The target is a response regulator, with this sequence: MVISADNLNLPQASESRRRVLIAEDEILIRMDIADTLREQGWEVVEAGTADDALAVLARDQQLEMVLTDVHMPGSHTGLDLARMVKQSYRHIKVAVMSGQHRPSDDDRNLFDLFLQKPVPNIVSALSPLADNIDD

The starting nanobody is: EVQLLESGGGEVQPGGSLRLSCAASGFTFDDDPQHWYRQAPGKQREWVSTIFPNGYAVYAESVKGRFTISRDNAKNTLYLQMSSLRAEDTAVYYCARATPENYRRRVWGQGTLVTVKP

Backbone model:
């Protein structure tokens, strides 16, 4: 028996399509960011906690970027998530968002980009990281 | 160079238990997540579980509550304790971790077959 995908002319997915995990517990903020990025052709995986984001990291080998809020419910914070990415997924770029204050100097190595909320143009804010993913 | 060797597979009745081991040899990093995957006949390899360097463990939904991942860093060994086994758990089980020189590449073991008789 021959099973072949060649009988279906599958759409060619972009090989450099940007795939980001967004970890944000406030659903309206998360949906707004995800919808905006999807409109620009990004693949977006959403998580409402850092714990759920870690589970995504464990199974999703195509992620190129993590965007995380600093404060989220659960057993891990957004900075804990950033630390795990920097330790164990060095190819993934990390952006951290916060509404209150910049992380301390001790935490600067945990991320590639800090964004002060509100972020009025998330696409533009992430472009420096996105443009360098394949480098 | 890291080499991984799985063991502990075999035949078991539904509801039974098995413990898989993955011995690592060569250079390893403590800061590297360690993974179990499985591949059923005719299926793509699927993720089963991961243990992170801090000890936090995550599981595929299909195995939550039945499988437990653990490790012994002193013995350089990864474990998967499987219980309440079902026919759909029949697969070749692989351990995996990243290479030290390229985080995009993974080292895989040869696999160990788990068969749960119908």
């Amino acid at each position: 028996m021959v099973i072949s995908a060649d009988n279906l002319n599958l759409p060619q997915a972009s090989e450099s399509r940007r795939r980001v995990l967004i970890a944000e517990d406030e659903i309206l903020i998360r949906m707004d960011i995800a919808d905006t990025l999807r409109e620009q052709g990004w693949e977006v995986v959403e998580a409402g906690t850092a714990d759920d984001a870690l589970a995504v990291l464990a199974r999703d080998q195509q992620l190129e970027m993590v965007l995380t809020d600093v404060h989220m419910p659960g057993s891990h914070t957004g900075l804990d998530l950033a630390r795990m990415v920097k330790q164990s997924y060095r190819h993934i770029k990390v952006a951290v968002m916060s509404g209150q204050h910049r992380p301390s100097d001790d935490d600067r190595n945990l991320f590639d980009l800090f964004l002060q909320k509100p972020v009025p143009n998330i696409v533009s804010a992430l472009s420096p990281l996105a443009d360098n993913i394949d480098d | 160079e890291v080499q991984l060797l799985e063991s502990g597979g075999g035949e078991v009745q539904p509801g039974g238990s098995l413990r898989l081991s993955c011995a690592a040899s060569g250079f390893t990093f403590d800061d590297d997540p360690q993974h179990w995957y499985r591949q059923a006949p005719g299926k793509q390899r699927e993720w089963v579980s991961t243990i992170f360097p801090n000890g936090y463990a995550v599981y595929a939904e299909s195995v939550k509550g039945r499988f437990t991942i653990s490790r012994d860093n002193a013995k350089n060994t990864l474990y998967l304790q499987m219980s309440s086994l079902r026919a759909e758990d029949t697969a070749v089980y692989y351990c995996a971790r990243a290479t030290p020189e390229n985080y995009r590449r993974r080292v895989w073991g040869q696999g160990t077959l788990v068969t749960v008789k119908p």

All structures and binding outcomes here are predictions, with no experimental measurements behind them.

The first step puts isoleucine in place of the binder's Val58 (numbering sequentially along each chain), a framework residue that rests on Ala55 in a target helix. The variant is predicted to bind far more weakly. It has no reliable pose to inspect, but such a loss from one added carbon suggests a closely fitted site.

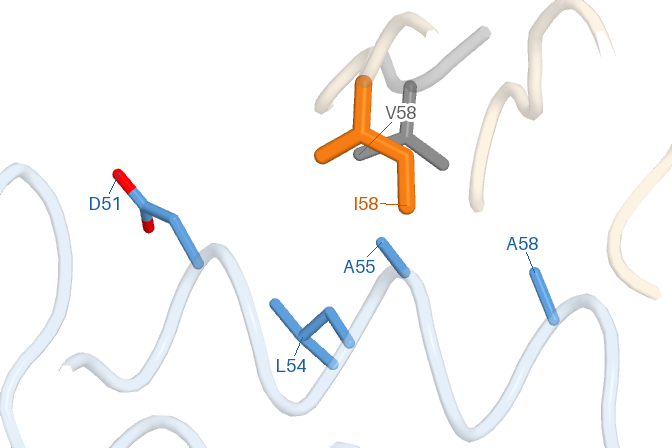
Isoleucine in place of Val58, with the old side chain gray, the new one orange, and target residues Asp51, Leu54, Ala55 and Ala58 blue. Throughout, dashed lines are the polar contacts of just the one model drawn; a bond that most other predictions lack is treated as absent in the text.

Back on the starting design, tryptophan goes in place of Val58, again opposite the target's Ala55. Predicted binding is much weaker, and the binder's placement is uncertain. The indole may simply be too bulky to lie between framework and helix.

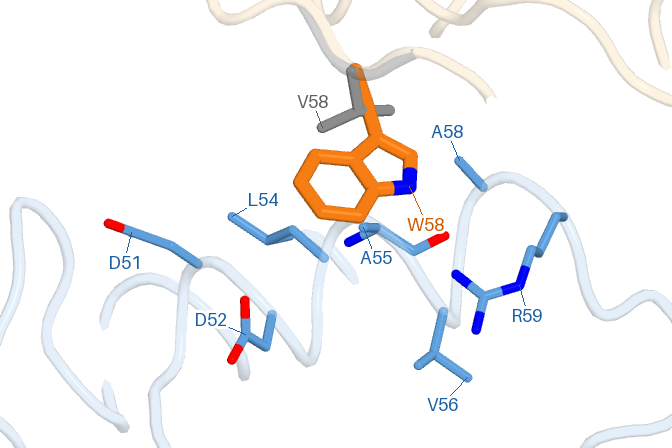
Tryptophan in place of Val58, laid onto the earlier pose, near target residues Leu54, Ala55, Ala58 and Arg59.

Tyrosine in place of Val58 offers the target's Ala55 a smaller ring. This variant is predicted to bind more weakly than the start, though the loss is less severe, and it too lacks a dependable pose. Since tyrosine costs less than isoleucine, shape probably matters as well as volume.

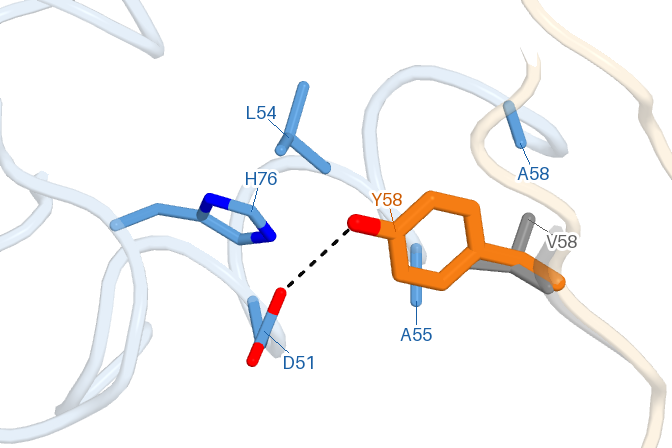
Tyrosine in place of Val58, with target residues Leu54, Ala55, Ala58 and His76.

The next step combines lysine in place of Tyr56 with isoleucine in place of Val58. The tyrosine, in CDR2, lies against the target's Leu54 and His76, and the valine against its Ala55. The pair is predicted to bind far more weakly, with no trustworthy pose. Isoleucine alone already does comparable damage, so we learn little about lysine.

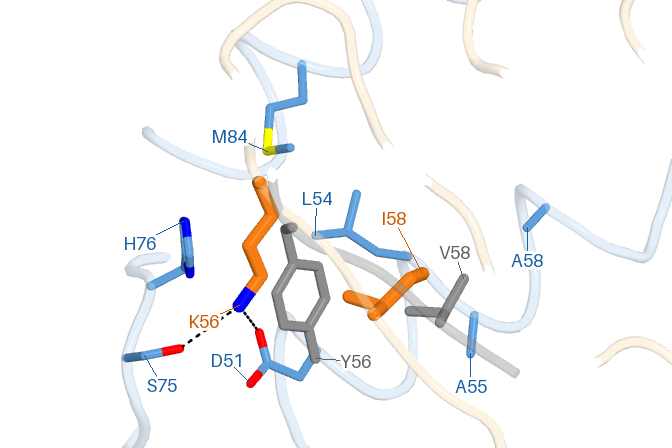
Lysine in place of Tyr56 and isoleucine in place of Val58, near target residues Leu54, Ala55, His76 and Met84.

In CDR1, tryptophan goes in place of Asp31, whose backbone hydrogen-bonds to the target's Ser88. Predicted binding is about the same, and the start remains the best design so far. The backbone bond survives and the indole reaches the target's Arg90, but the binder shifts and its Phe52 leaves the target's Ala58. Gain and loss may cancel.

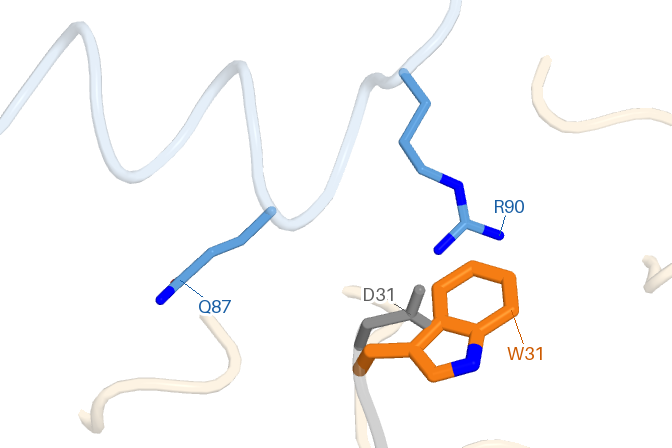
Tryptophan in place of Asp31, with the old binder laid onto the new pose, beside target residues Gln87 and Arg90.

Next come isoleucine in place of Pro33, which sits on the target's Ser88 and Tyr89, and asparagine in place of Tyr56, which touches the target's Leu54 and His76. Computed binding is essentially unchanged, and neither is kept. In a shifted pose, Ile33 retains proline's partners, Asn56 meets the target's Met84, and the binder's Pro100 engages target residues Ser88 and Arg90. The binder's Asp31, Phe52 and Tyr103 lose contacts, perhaps offsetting those gains.

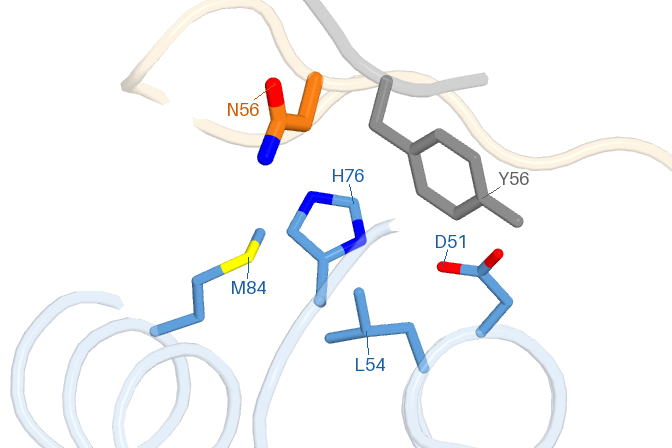
Asparagine in place of Tyr56, with target residues Asp51, Leu54, His76 and Met84.

Methionine in place of Phe52 changes a CDR2 residue that spans the target's Leu54, Ala58, Met84 and Tyr89. The design is predicted to bind much more weakly. No convincing pose emerges, but a flexible chain plausibly fills this largely hydrophobic patch less well than a flat, rigid ring.

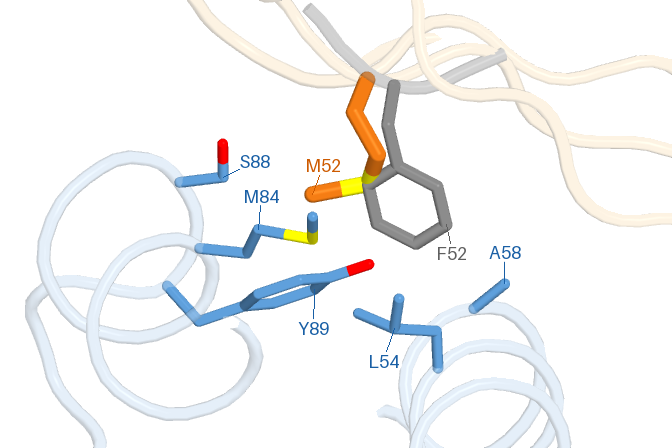
Methionine in place of Phe52, among target residues Leu54, Ala58, Met84 and Tyr89.

Methionine then goes in place of His35, a CDR1 residue that only grazes the target's Ala58 and Tyr89. Predicted binding holds level, so histidine stays. Met35 still only brushes the target's Ala58. Elsewhere, the binder's Trp47 and Thr50 gain hydrogen bonds to that alanine's backbone and Phe52 reaches the target's Leu57, while Arg106 loses its bond to the target's Gln61. Position 35 itself seems peripheral.

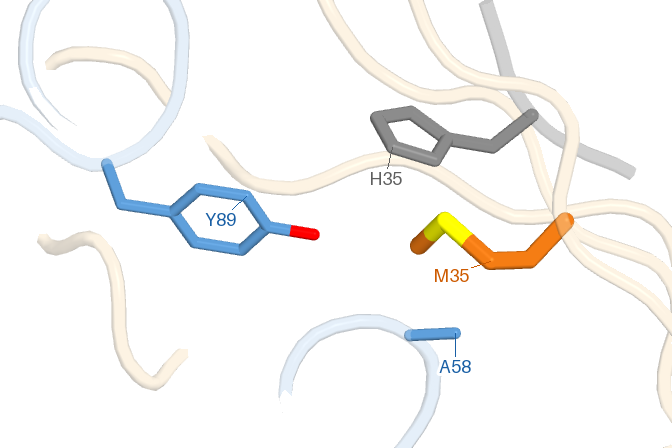
Methionine in place of His35, near target residues Ala58 and Tyr89.

With histidine in place of Pro33, the binder changes what it presents to the target's Ser88 and Tyr89. It is expected to bind more weakly. The pose is too uncertain to explain why, though a polar ring may suit this spot less than a nonpolar side chain does.

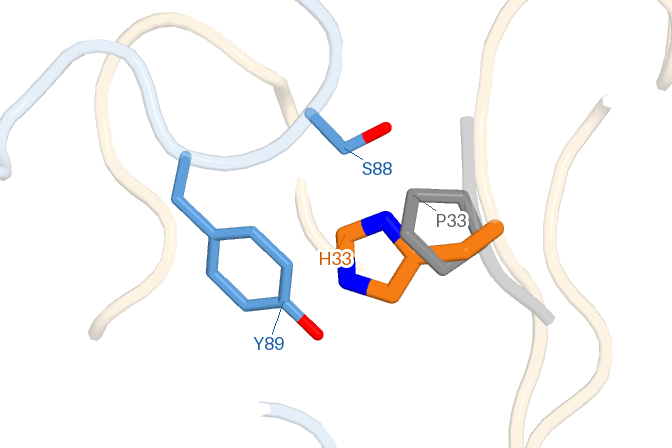
Histidine in place of Pro33, laid onto the earlier pose, beside target residues Ser88 and Tyr89.

Tyrosine in place of Phe52 adds a hydroxyl to the ring lying among the target's Leu54, Ala58, Met84 and Tyr89. This variant is predicted to bind more tightly and becomes the best design so far. The ring nestles against target residues Leu54, Met84, Ser88 and Tyr89, and the tyrosine hydrogen-bonds to the Leu54 backbone and to Tyr89. Burying a hydroxyl generally pays only when it finds partners, as it does here. That apparently outweighs the binder's loss of the Asp31 bond to target Ser88 and the Pro33 contact with target Tyr89.

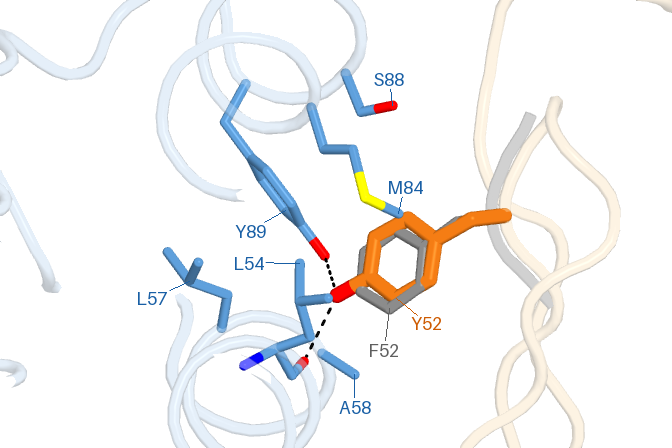
Tyrosine in place of Phe52, with the old binder laid onto the new pose, among target residues Leu54, Met84, Ser88 and Tyr89.

With Tyr52 carried forward, the next step puts glycine in place of Asn54 and valine in place of Tyr56. The asparagine skims the target's His76 and Met84, while Tyr56 now leans on the target's Asp51, Leu54 and His76. Predicted binding is tighter, and both replacements are kept. Gly54 makes no lasting contact, and Val56 settles on the target's His76 and Met84. The binder's Trp47 gains target Ala55 and its Arg106 bonds to the target's Ala58 backbone, although CDR3 gives up contacts with the target's Arg90 and His91. A trimmer CDR2 may seat better, but neither replacement can be credited alone.

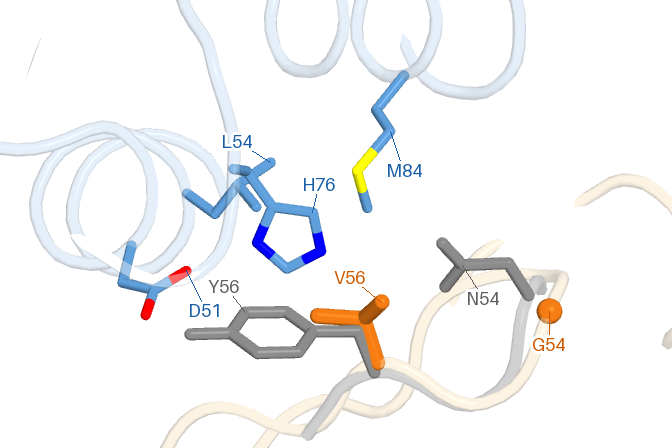
Glycine in place of Asn54 and valine in place of Tyr56, with target residues Asp51, Leu54, His76 and Met84.

On that design, asparagine goes in place of Val56, which touches the target's His76 and Met84. The variant is predicted to bind more weakly. Asn56 stays against Met84 and even hydrogen-bonds to His76, but that bond may not repay the cost of stripping water from the amide and losing valine's nonpolar packing.

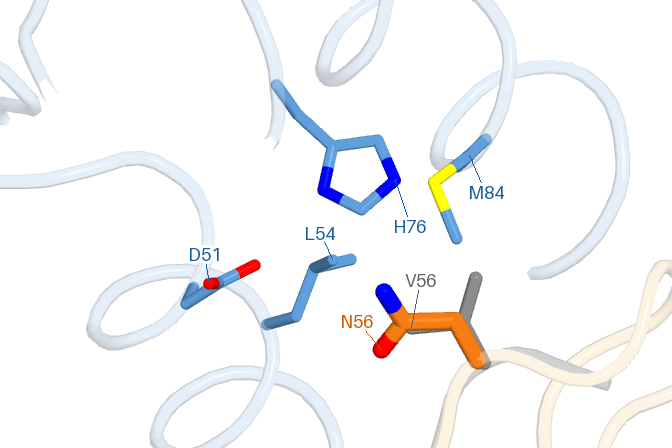
Asparagine in place of Val56, near target residues Asp51, Leu54, His76 and Met84.

Phenylalanine in place of Tyr52 is then paired with proline in place of Arg106. In the best design so far, Tyr52 packs into its patch and hydrogen-bonds to the target's Tyr89 and the backbone of its Leu54 and Ala58. Arg106, in CDR3, also bonds to that Ala58 backbone and lies along the target's Gln61. Predicted binding is far weaker. Phe52 still packs, but without the bonds, and Pro106 has no stable contact. The pose moves, breaking a salt bridge between the binder's Asp32 and the target's Arg90. Lost polar anchoring is the likely cause, though each replacement's share is unknown.

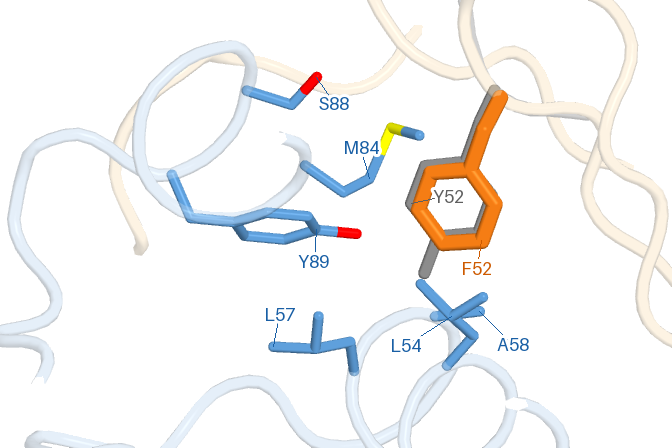
Phenylalanine in place of Tyr52, among target residues Leu54, Leu57, Ala58, Met84 and Tyr89.

Another step puts methionine in place of Val56, which rests on the target's His76 and Met84, and serine in place of Arg104, which lightly brushes the target's Asp6, Gln61, Gln62 and Glu64. The result is predicted to bind much more weakly. Met56 keeps His76 but trades Met84 for the target's Leu54, Ser104 scarcely reaches the target's Gln61 and His91, and Tyr103 picks up the target's Arg90. A poorer fit at 56 could be responsible, as could the loss of positive charge near acidic residues.

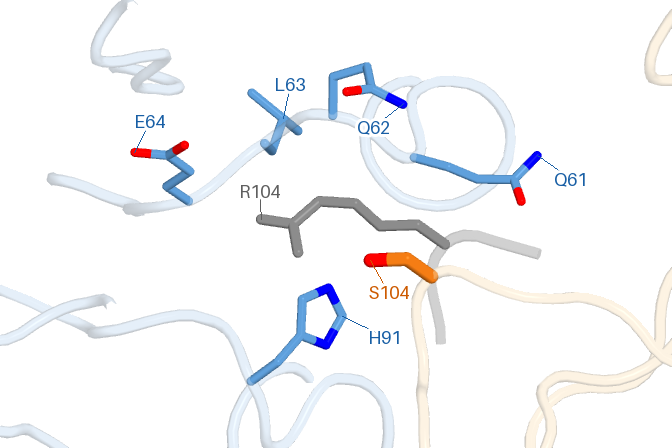
Serine in place of Arg104, with target residues Gln61, Gln62, Glu64 and His91.

Within CDR3, arginine goes in place of Tyr103, which lies on the target's His91, and lysine in place of Arg104, loosely held near the target's Gln61 and Glu64. Modelled binding is weaker. The binder shifts, with Lys104 taking over the His91 contact and Pro33 regaining the target's Tyr89. Arg103 ends up close to the target's Arg90, which loses its salt bridge to the binder's Asp32. Repulsion between the arginines is a reasonable explanation, although the paired change does not isolate it.

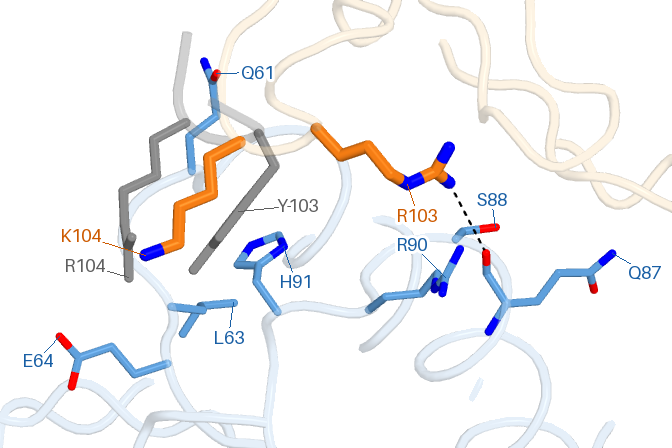
Arginine in place of Tyr103 and lysine in place of Arg104, near target residues Gln61, Glu64, Arg90 and His91.

Methionine in place of Pro33 alters a residue that at this stage rests only on the target's Ser88. The design is predicted to bind more tightly, and the replacement is kept. Met33 covers the target's Ser88 and Tyr89. As the pose adjusts, the binder's Pro100 settles on the target's Gln87 and Ser88 and forms a backbone-to-backbone hydrogen bond with its Arg90. The longer nonpolar side chain and closer CDR3 seem to outweigh the loss of the binder's Asp32 salt bridge.

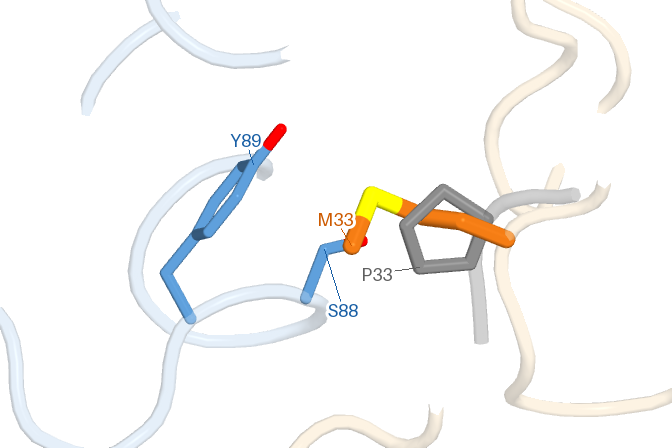
Methionine in place of Pro33, beside target residues Ser88 and Tyr89.

This design, carrying Met33, Tyr52, Gly54 and Val56, is the best overall. Its interface is modelled with confidence, and it is predicted to bind far more tightly than the start. Its sequence is: EVQLLESGGGEVQPGGSLRLSCAASGFTFDDDMQHWYRQAPGKQREWVSTIYPGGVAVYAESVKGRFTISRDNAKNTLYLQMSSLRAEDTAVYYCARATPENYRRRVWGQGTLVTVKP

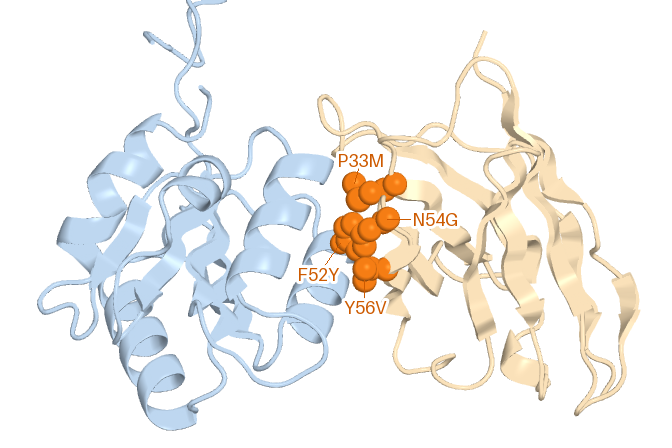
The final complex, with the target pale blue, the binder pale orange, and side chains that differ from the start as orange spheres.

For this target, the predictions favor a tyrosine at binder position 52, combining ring packing with hydrogen bonds among the target's Leu54, Met84, Ser88 and Tyr89. Around it, they favor valine at 58 against the target's Leu54 and Ala55, a compact nonpolar valine at 56 together with glycine at 54, and methionine at 33 over the target's Ser88 and Tyr89. The binder's Trp47 and Thr50, never varied, cover the helix around the target's Ala58.

CDR3 supplies the rest of the modelled interface. Pro100 and an acidic Glu101 engage the target's Arg90, and the aromatic Tyr103 lies on the target's Tyr89, His91 and Ile92. Arg104 and Arg106 hydrogen-bond to the target's stretch from Ala58 to Leu63, though neither arginine is tested alone.

The predictions argue against enlarging binder residue 58, removing the ring or hydroxyl at 52, putting histidine at 33, or exchanging Val56 for asparagine. Less certainly, they also disfavor giving up the arginines at 104 and 106 or placing positive charge beside the target's Arg90.